A tryptophan sat on a helix of the target, with a glutamate and a glutamine on the following turns. That patch and its neighbouring strands formed the site for a nanobody designed against a DUF4177 domain-containing protein from Desulfobulbales.

The target sequence: MKIIIGIFQNKEEVTKFHKYRMLDISSLTEVGPFFSKNQALSWMKELHSQIDNSEVAYIPENGDSKLKWYGFTFEE

The starting nanobody: EVQLVESGGGLVQAGGSLRLFCAASGFTVSSYLMAWLRQAPGKRREWVALILSSGSTYYADSVKDRFTISRDNAKNTVSLQMNSLKPEDTAIYFCARGIVDRGGLWGQGTQVTVSS

In silico complex, binder last:
């Protein structure tokens, strides 16, 4: 089982992402809020380092510094 | 062999407090991201709180300022102090290493029931 990890600001990003990767929405776990991209990245990097069969698959190129951040996982 | 065992659940009146415990064996809790999640009947499992190996803590909006996650490295446990409890907090509470659904390390859960 492979764990797919990402961070996001808007729920729409997760909806689009899981469809493009054909991931099972029932395996979605969300966390947050994080109050900066760096906090979300710290969570993501720590989780990735602790799960051998995992992939960091989604990090937005740009972000709105006024919005909160969230993380997600899927099982593939 | 790794295990997580939750305890401390029960019936409590709204406005009350309860402390949950998670005993870990087979690994050191301070070296891992640890989390509490909960599942109410008919609902999806939702994240409640997490503590990074660094000690940084984060909370869902629904429990912020009411719940506190902590760990006791000497006892190798993670705790969840729950104050100002509401009927909406009624759920089975799970301790987890990481936040991974079917492939993660989870305890069996402990029931928390908040009556009005």

All structures were computed, and every change in binding reflected a model's judgement of the interface rather than a measurement. Numbering ran sequentially along each chain. A script made each variant by editing the best nanobody so far, the incumbent.

The first variant changed leucine 33 to glutamate and aspartate 101 to glutamate, and predicted affinity was lower. In CDR1, Leu33 had packed against the target's Trp43 and Glu46. Its replacement hydrogen-bonded to Trp43 but put a negative charge beside Glu46, a plausible cost. In CDR3, Glu101 kept a backbone hydrogen bond to the target's Glu75.

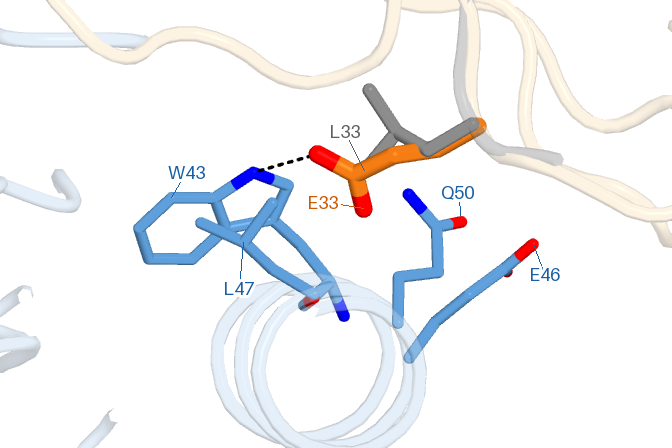
Leucine 33 to glutamate beside the target's Trp43, Glu46, Leu47 and Gln50, with the old side chain gray, the new one orange and target residues blue. The close-ups each come from a single predicted structure, whose polar contacts are dashed; a bond that most other predictions lack is treated as absent in the text.

Changing tyrosine 32 to glycine was expected to reduce affinity sharply. This CDR1 ring had rested on the target's Gln50, which glycine scarcely reached. Hydrogen bonds to the target's Gln50, Leu28 and Glu75 also vanished elsewhere, suggesting that the ring steadied the wider interface.

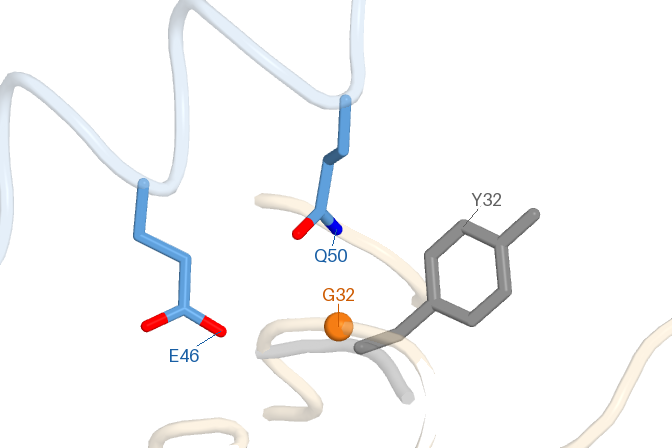
Tyrosine 32 to glycine, near the target's Glu46 and Gln50.

Glycine 98 to serine with isoleucine 99 to leucine, both in CDR3, was predicted to be advantageous. Ser98 added a hydrogen bond to the target's Gln50, while Leu99 kept the contact with its Val31 but gave up Thr29 and Thr73. The nanobody's Asp101 also moved away from the like-charged target Glu75. Either edit could have been responsible, and both entered the incumbent.

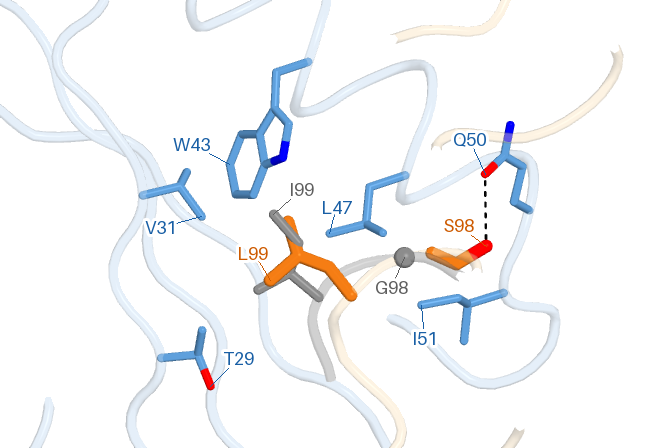
Glycine 98 to serine and isoleucine 99 to leucine, with the target's Thr29, Val31, Trp43, Leu47, Gln50 and Ile51.

With tyrosine 32 to glycine and arginine 102 to tyrosine, predicted affinity was far lower, and the model could not place the nanobody reliably. Arg102, in CDR3, had formed a salt bridge with the target's Glu75, which tyrosine could not supply. But Gly32 had already fared badly alone, so the arginine's worth remained unclear.

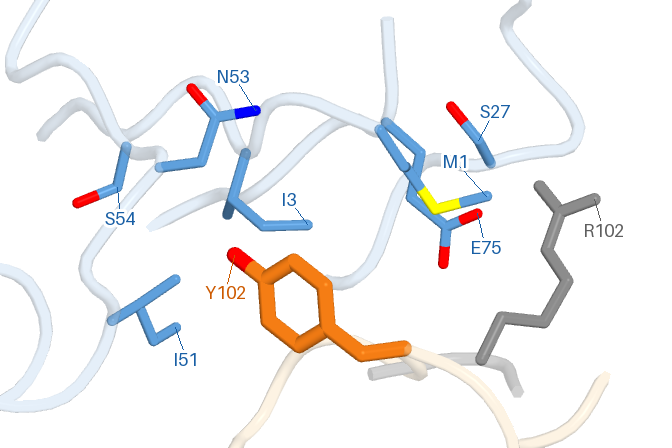
Arginine 102 to tyrosine, overlaid on the earlier pose near the target's Met1, Ile3, Ser27 and Glu75.

Leucine 99 to methionine was expected to enhance affinity. Leucine had packed on the target's Val31, and methionine reached Trp43 as well. A longer, flexible hydrophobic chain probably filled the space between strand and helix more fully. Met99 was carried forward.

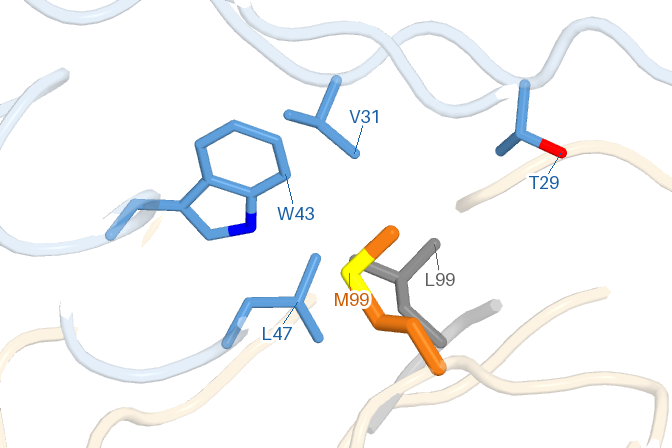
Leucine 99 to methionine, among the target's Thr29, Val31, Trp43 and Leu47.

In CDR2, leucine 52 to arginine plus tyrosine 58 to isoleucine was predicted to be severely damaging, with no dependable pose. Leu52 had lain against the target's Trp43 and Glu46, and Tyr58 against its Phe34 and Gln39. A charge at the first spot or the missing ring at the second could have been to blame.

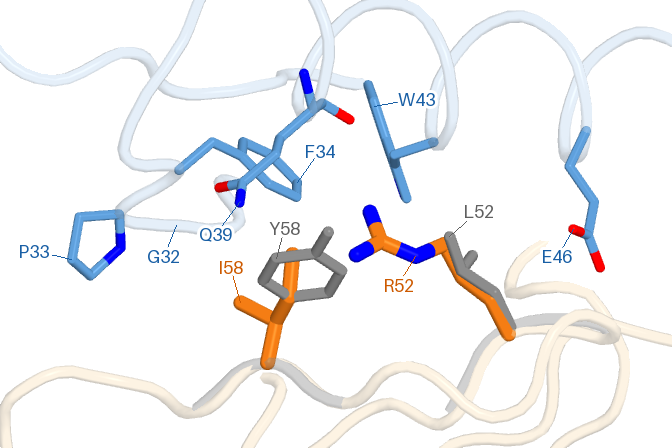
Leucine 52 to arginine and tyrosine 58 to isoleucine, overlaid on the earlier pose by the target's Phe34, Gln39, Trp43 and Glu46.

Serine 53 to tryptophan was expected to hurt greatly, and the binding mode became uncertain. This CDR2 serine had hydrogen-bonded to the target's Glu46 through both backbone and side chain. Tryptophan lacked the hydroxyl and was probably too bulky.

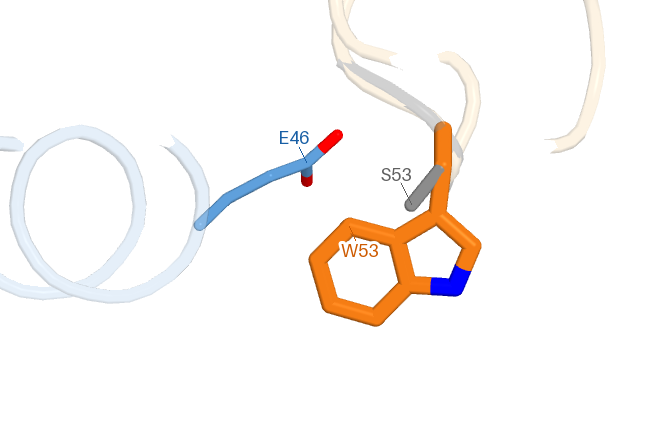
Serine 53 to tryptophan, overlaid on the earlier pose beside the target's Glu46.

Tyrosine 32 to glycine combined with serine 98 to threonine gave much lower predicted affinity. The packing on the target's Gln50 was lost again, and Thr98 traded serine's hydrogen bond to that residue for contact with Ile51. New backbone bonds elsewhere did not compensate, and threonine could not be judged apart from the glycine.

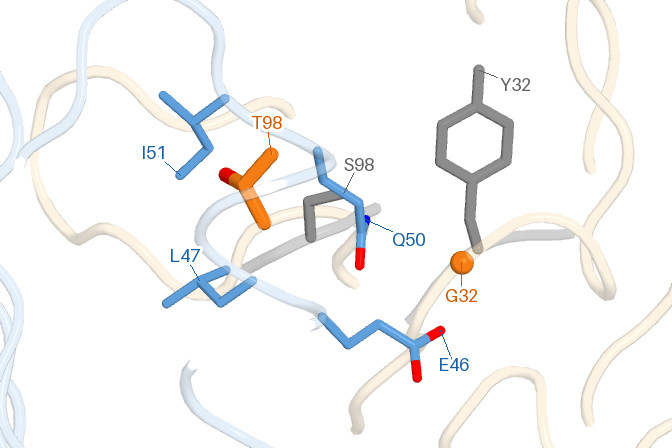
Tyrosine 32 to glycine and serine 98 to threonine, with the target's Glu46, Leu47, Gln50 and Ile51.

Leucine 52 to tyrosine and valine 100 to leucine were together expected to reduce affinity greatly, and no trustworthy complex emerged. A rigid ring may have fitted poorly where Leu52 had met the target's Trp43 and Glu46. Alternatively, leucine may have crowded the spot where CDR3's Val100 had touched the target's Ile51.

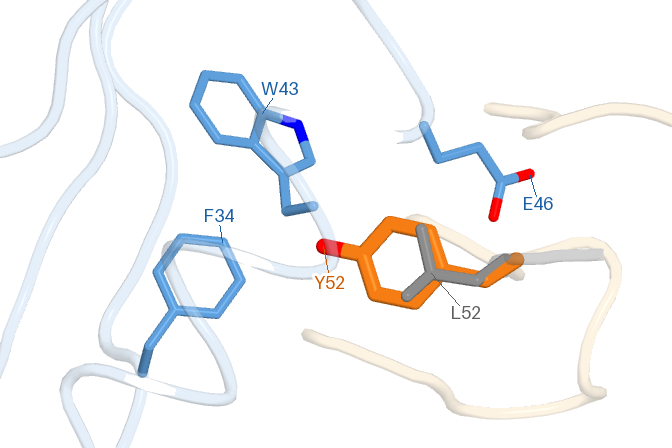
Leucine 52 to tyrosine, overlaid on the earlier pose near the target's Phe34, Trp43 and Glu46.

For leucine 33 to lysine with tyrosine 58 to leucine, predicted affinity was far lower, and the docking was unreliable. Lysine might have seemed a natural partner for the target's Glu46, but it replaced nonpolar packing there, while position 58 lost the ring that met the target's Phe34. The two effects could not be separated.

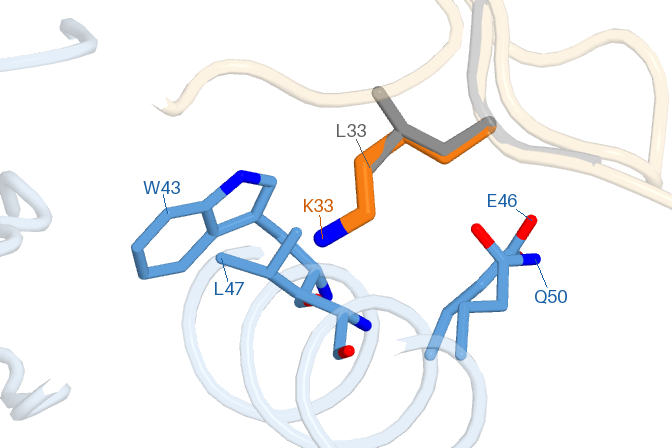
Leucine 33 to lysine, overlaid on the earlier pose with the target's Trp43, Glu46, Leu47 and Gln50.

Leucine 52 to valine, on its own, was predicted to be highly damaging and left the pose unresolved. Valine was still hydrophobic, but shorter and branched near the backbone, so it probably could not cover the target's Trp43 and Glu46 as leucine had.

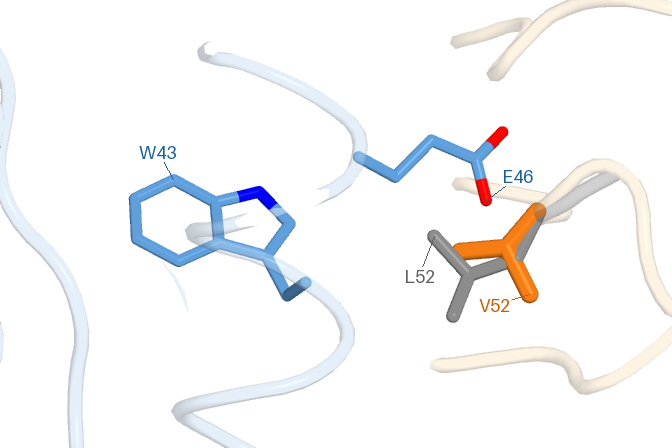
Leucine 52 to valine, overlaid on the earlier pose against the target's Trp43 and Glu46.

Serine 53 to isoleucine was expected to hurt badly. Isoleucine packed on the target's Glu46 and kept the backbone bond, but lost the side-chain hydrogen bond, and the nanobody's Leu33 lost its hold on Glu46 too. The carboxylate apparently needed a polar partner here.

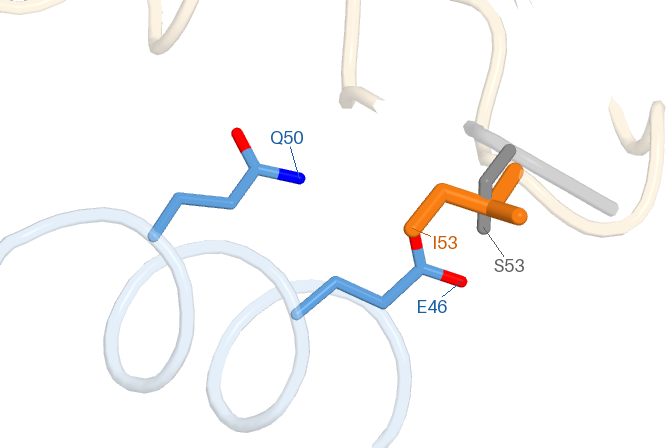
Serine 53 to isoleucine, near the target's Glu46 and Gln50.

Leucine 52 to methionine with serine 53 to threonine gave higher predicted affinity. Met52 kept the target's Trp43 and Glu46 and extended to Ser42. Thr53 preserved both hydrogen bonds to Glu46 and added packing, presumably through its methyl group. Meanwhile the nanobody's Met99 shifted from the target's Trp43 to Leu47. The pair joined the incumbent, their separate contributions unknown.

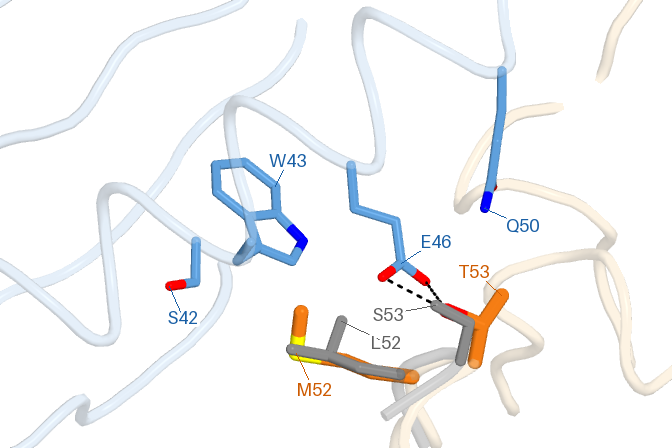
Leucine 52 to methionine and serine 53 to threonine, with the target's Ser42, Trp43, Glu46 and Gln50.

Serine 31 to glutamate together with serine 98 to glycine was expected to reduce affinity. Position 31, in CDR1, only grazed the target's Gln50 either way. Gly98 forfeited the hydrogen bond to Gln50 and packing on the target's Ile51, which seemed the likelier cause.

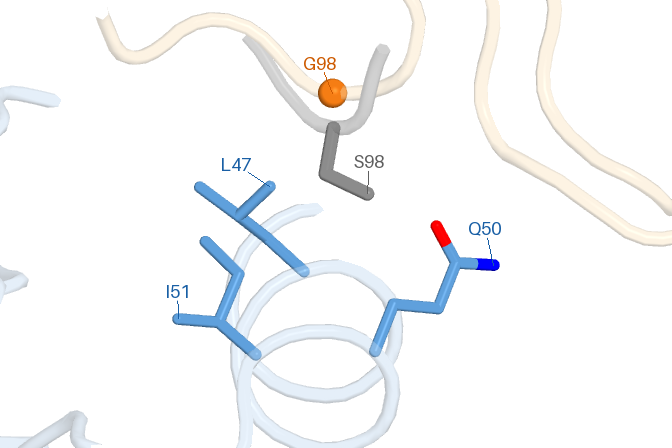
Serine 98 to glycine, beside the target's Leu47, Gln50 and Ile51.

Tyrosine 58 to aspartate and aspartate 101 to serine were predicted to be very damaging as a pair. Ser101 gained a hydrogen bond to the target's Glu75. Asp58, however, lost the target's Gln39 and set a small charged group against Phe34, probably a poor substitute for an aromatic ring.

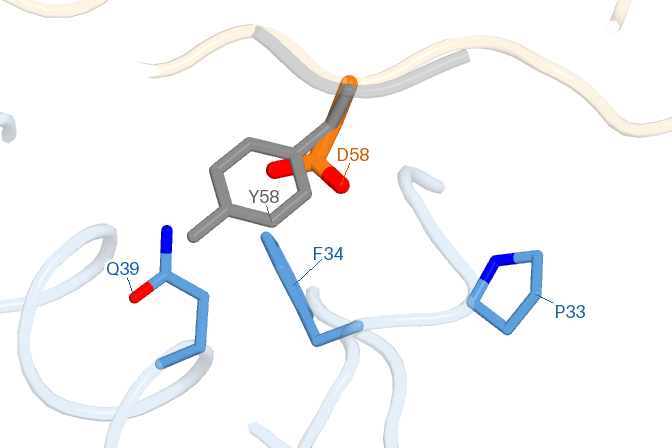
Tyrosine 58 to aspartate, with the target's Pro33, Phe34 and Gln39.

After leucine 33 to phenylalanine and valine 100 to leucine, predicted affinity was much lower. Phe33 added contact with the target's Trp43, and Leu100 touched its Ile3 and Ile51 just as valine had. Although the nanobody's Met99 lost the target's Leu47, the contacts did not explain so large a drop.

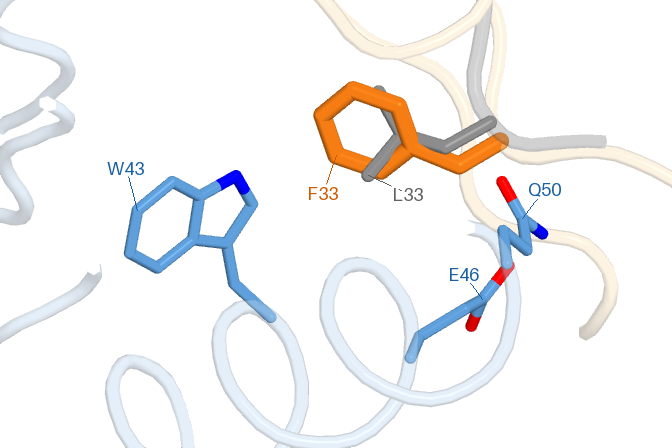
Leucine 33 to phenylalanine, by the target's Trp43, Glu46 and Gln50.

Tyrosine 32 to phenylalanine with tyrosine 58 to phenylalanine was predicted to be tolerated, with essentially no change. Phe32 still packed on the target's Gln50, and Phe58 on its Phe34 and Gln39, suggesting that the rings mattered more than the hydroxyls. The incumbent stayed.

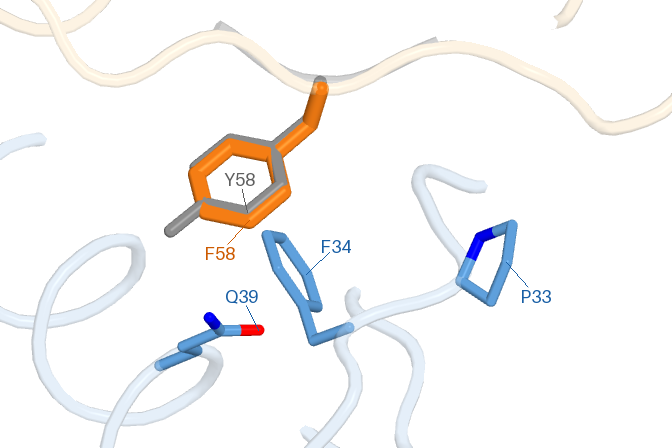
Tyrosine 58 to phenylalanine, next to the target's Pro33, Phe34 and Gln39.

Tyrosine 32 to phenylalanine with tyrosine 59 to valine left predicted affinity about the same. Phe32 preserved the packing on the target's Gln50, and position 59, in CDR2, merely brushed the target's Gly32 and Pro33 before and after. Neither edit was kept.

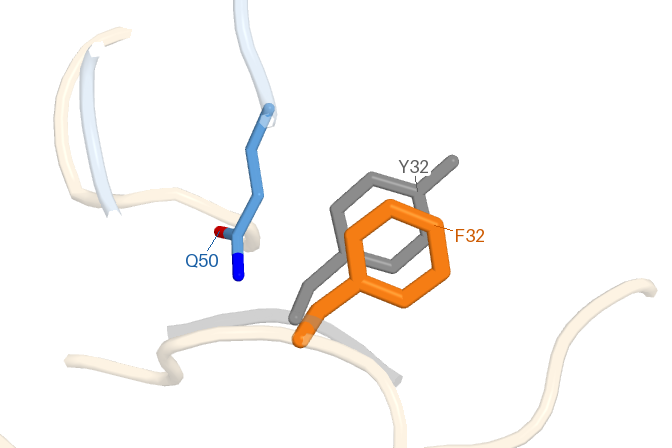
Tyrosine 32 to phenylalanine, beside the target's Gln50.

The best design overall therefore carried Met52, Thr53, Ser98 and Met99. Its interface was modelled with confidence, and its predicted affinity was far higher than at the start.

Its sequence was: EVQLVESGGGLVQAGGSLRLFCAASGFTVSSYLMAWLRQAPGKRREWVALIMTSGSTYYADSVKDRFTISRDNAKNTVSLQMNSLKPEDTAIYFCARSMVDRGGLWGQGTQVTVSS

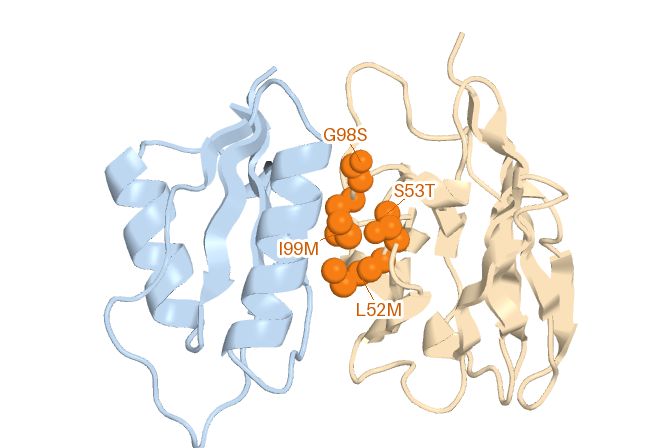
The final complex, with the target pale blue, the nanobody pale orange and the side chains that differ from the start as orange spheres.

So what did this target want? Along its helix, the predictions favored a long, flexible hydrophobic side chain at nanobody position 52 over Trp43, and a small hydroxyl-bearing one at 53 for Glu46. They favored an aromatic ring at 32 and serine at 98 to meet Gln50, with leucine retained at 33. Toward the target's strands and loops, they favored methionine at 99 between Val31 and Leu47, valine retained at 100, and an aromatic ring at 58 against Phe34. The framework's Arg44, Trp47 and Asp61 also made contact but were never varied.

The clearest things to avoid, by these predictions, were glycine at 32, valine at 52, and tryptophan or isoleucine at 53. Charges at 33, 52 or 58, extra bulk at 33 or 100, and nonaromatic residues at 58 also looked unfavorable, though that evidence came only from paired edits.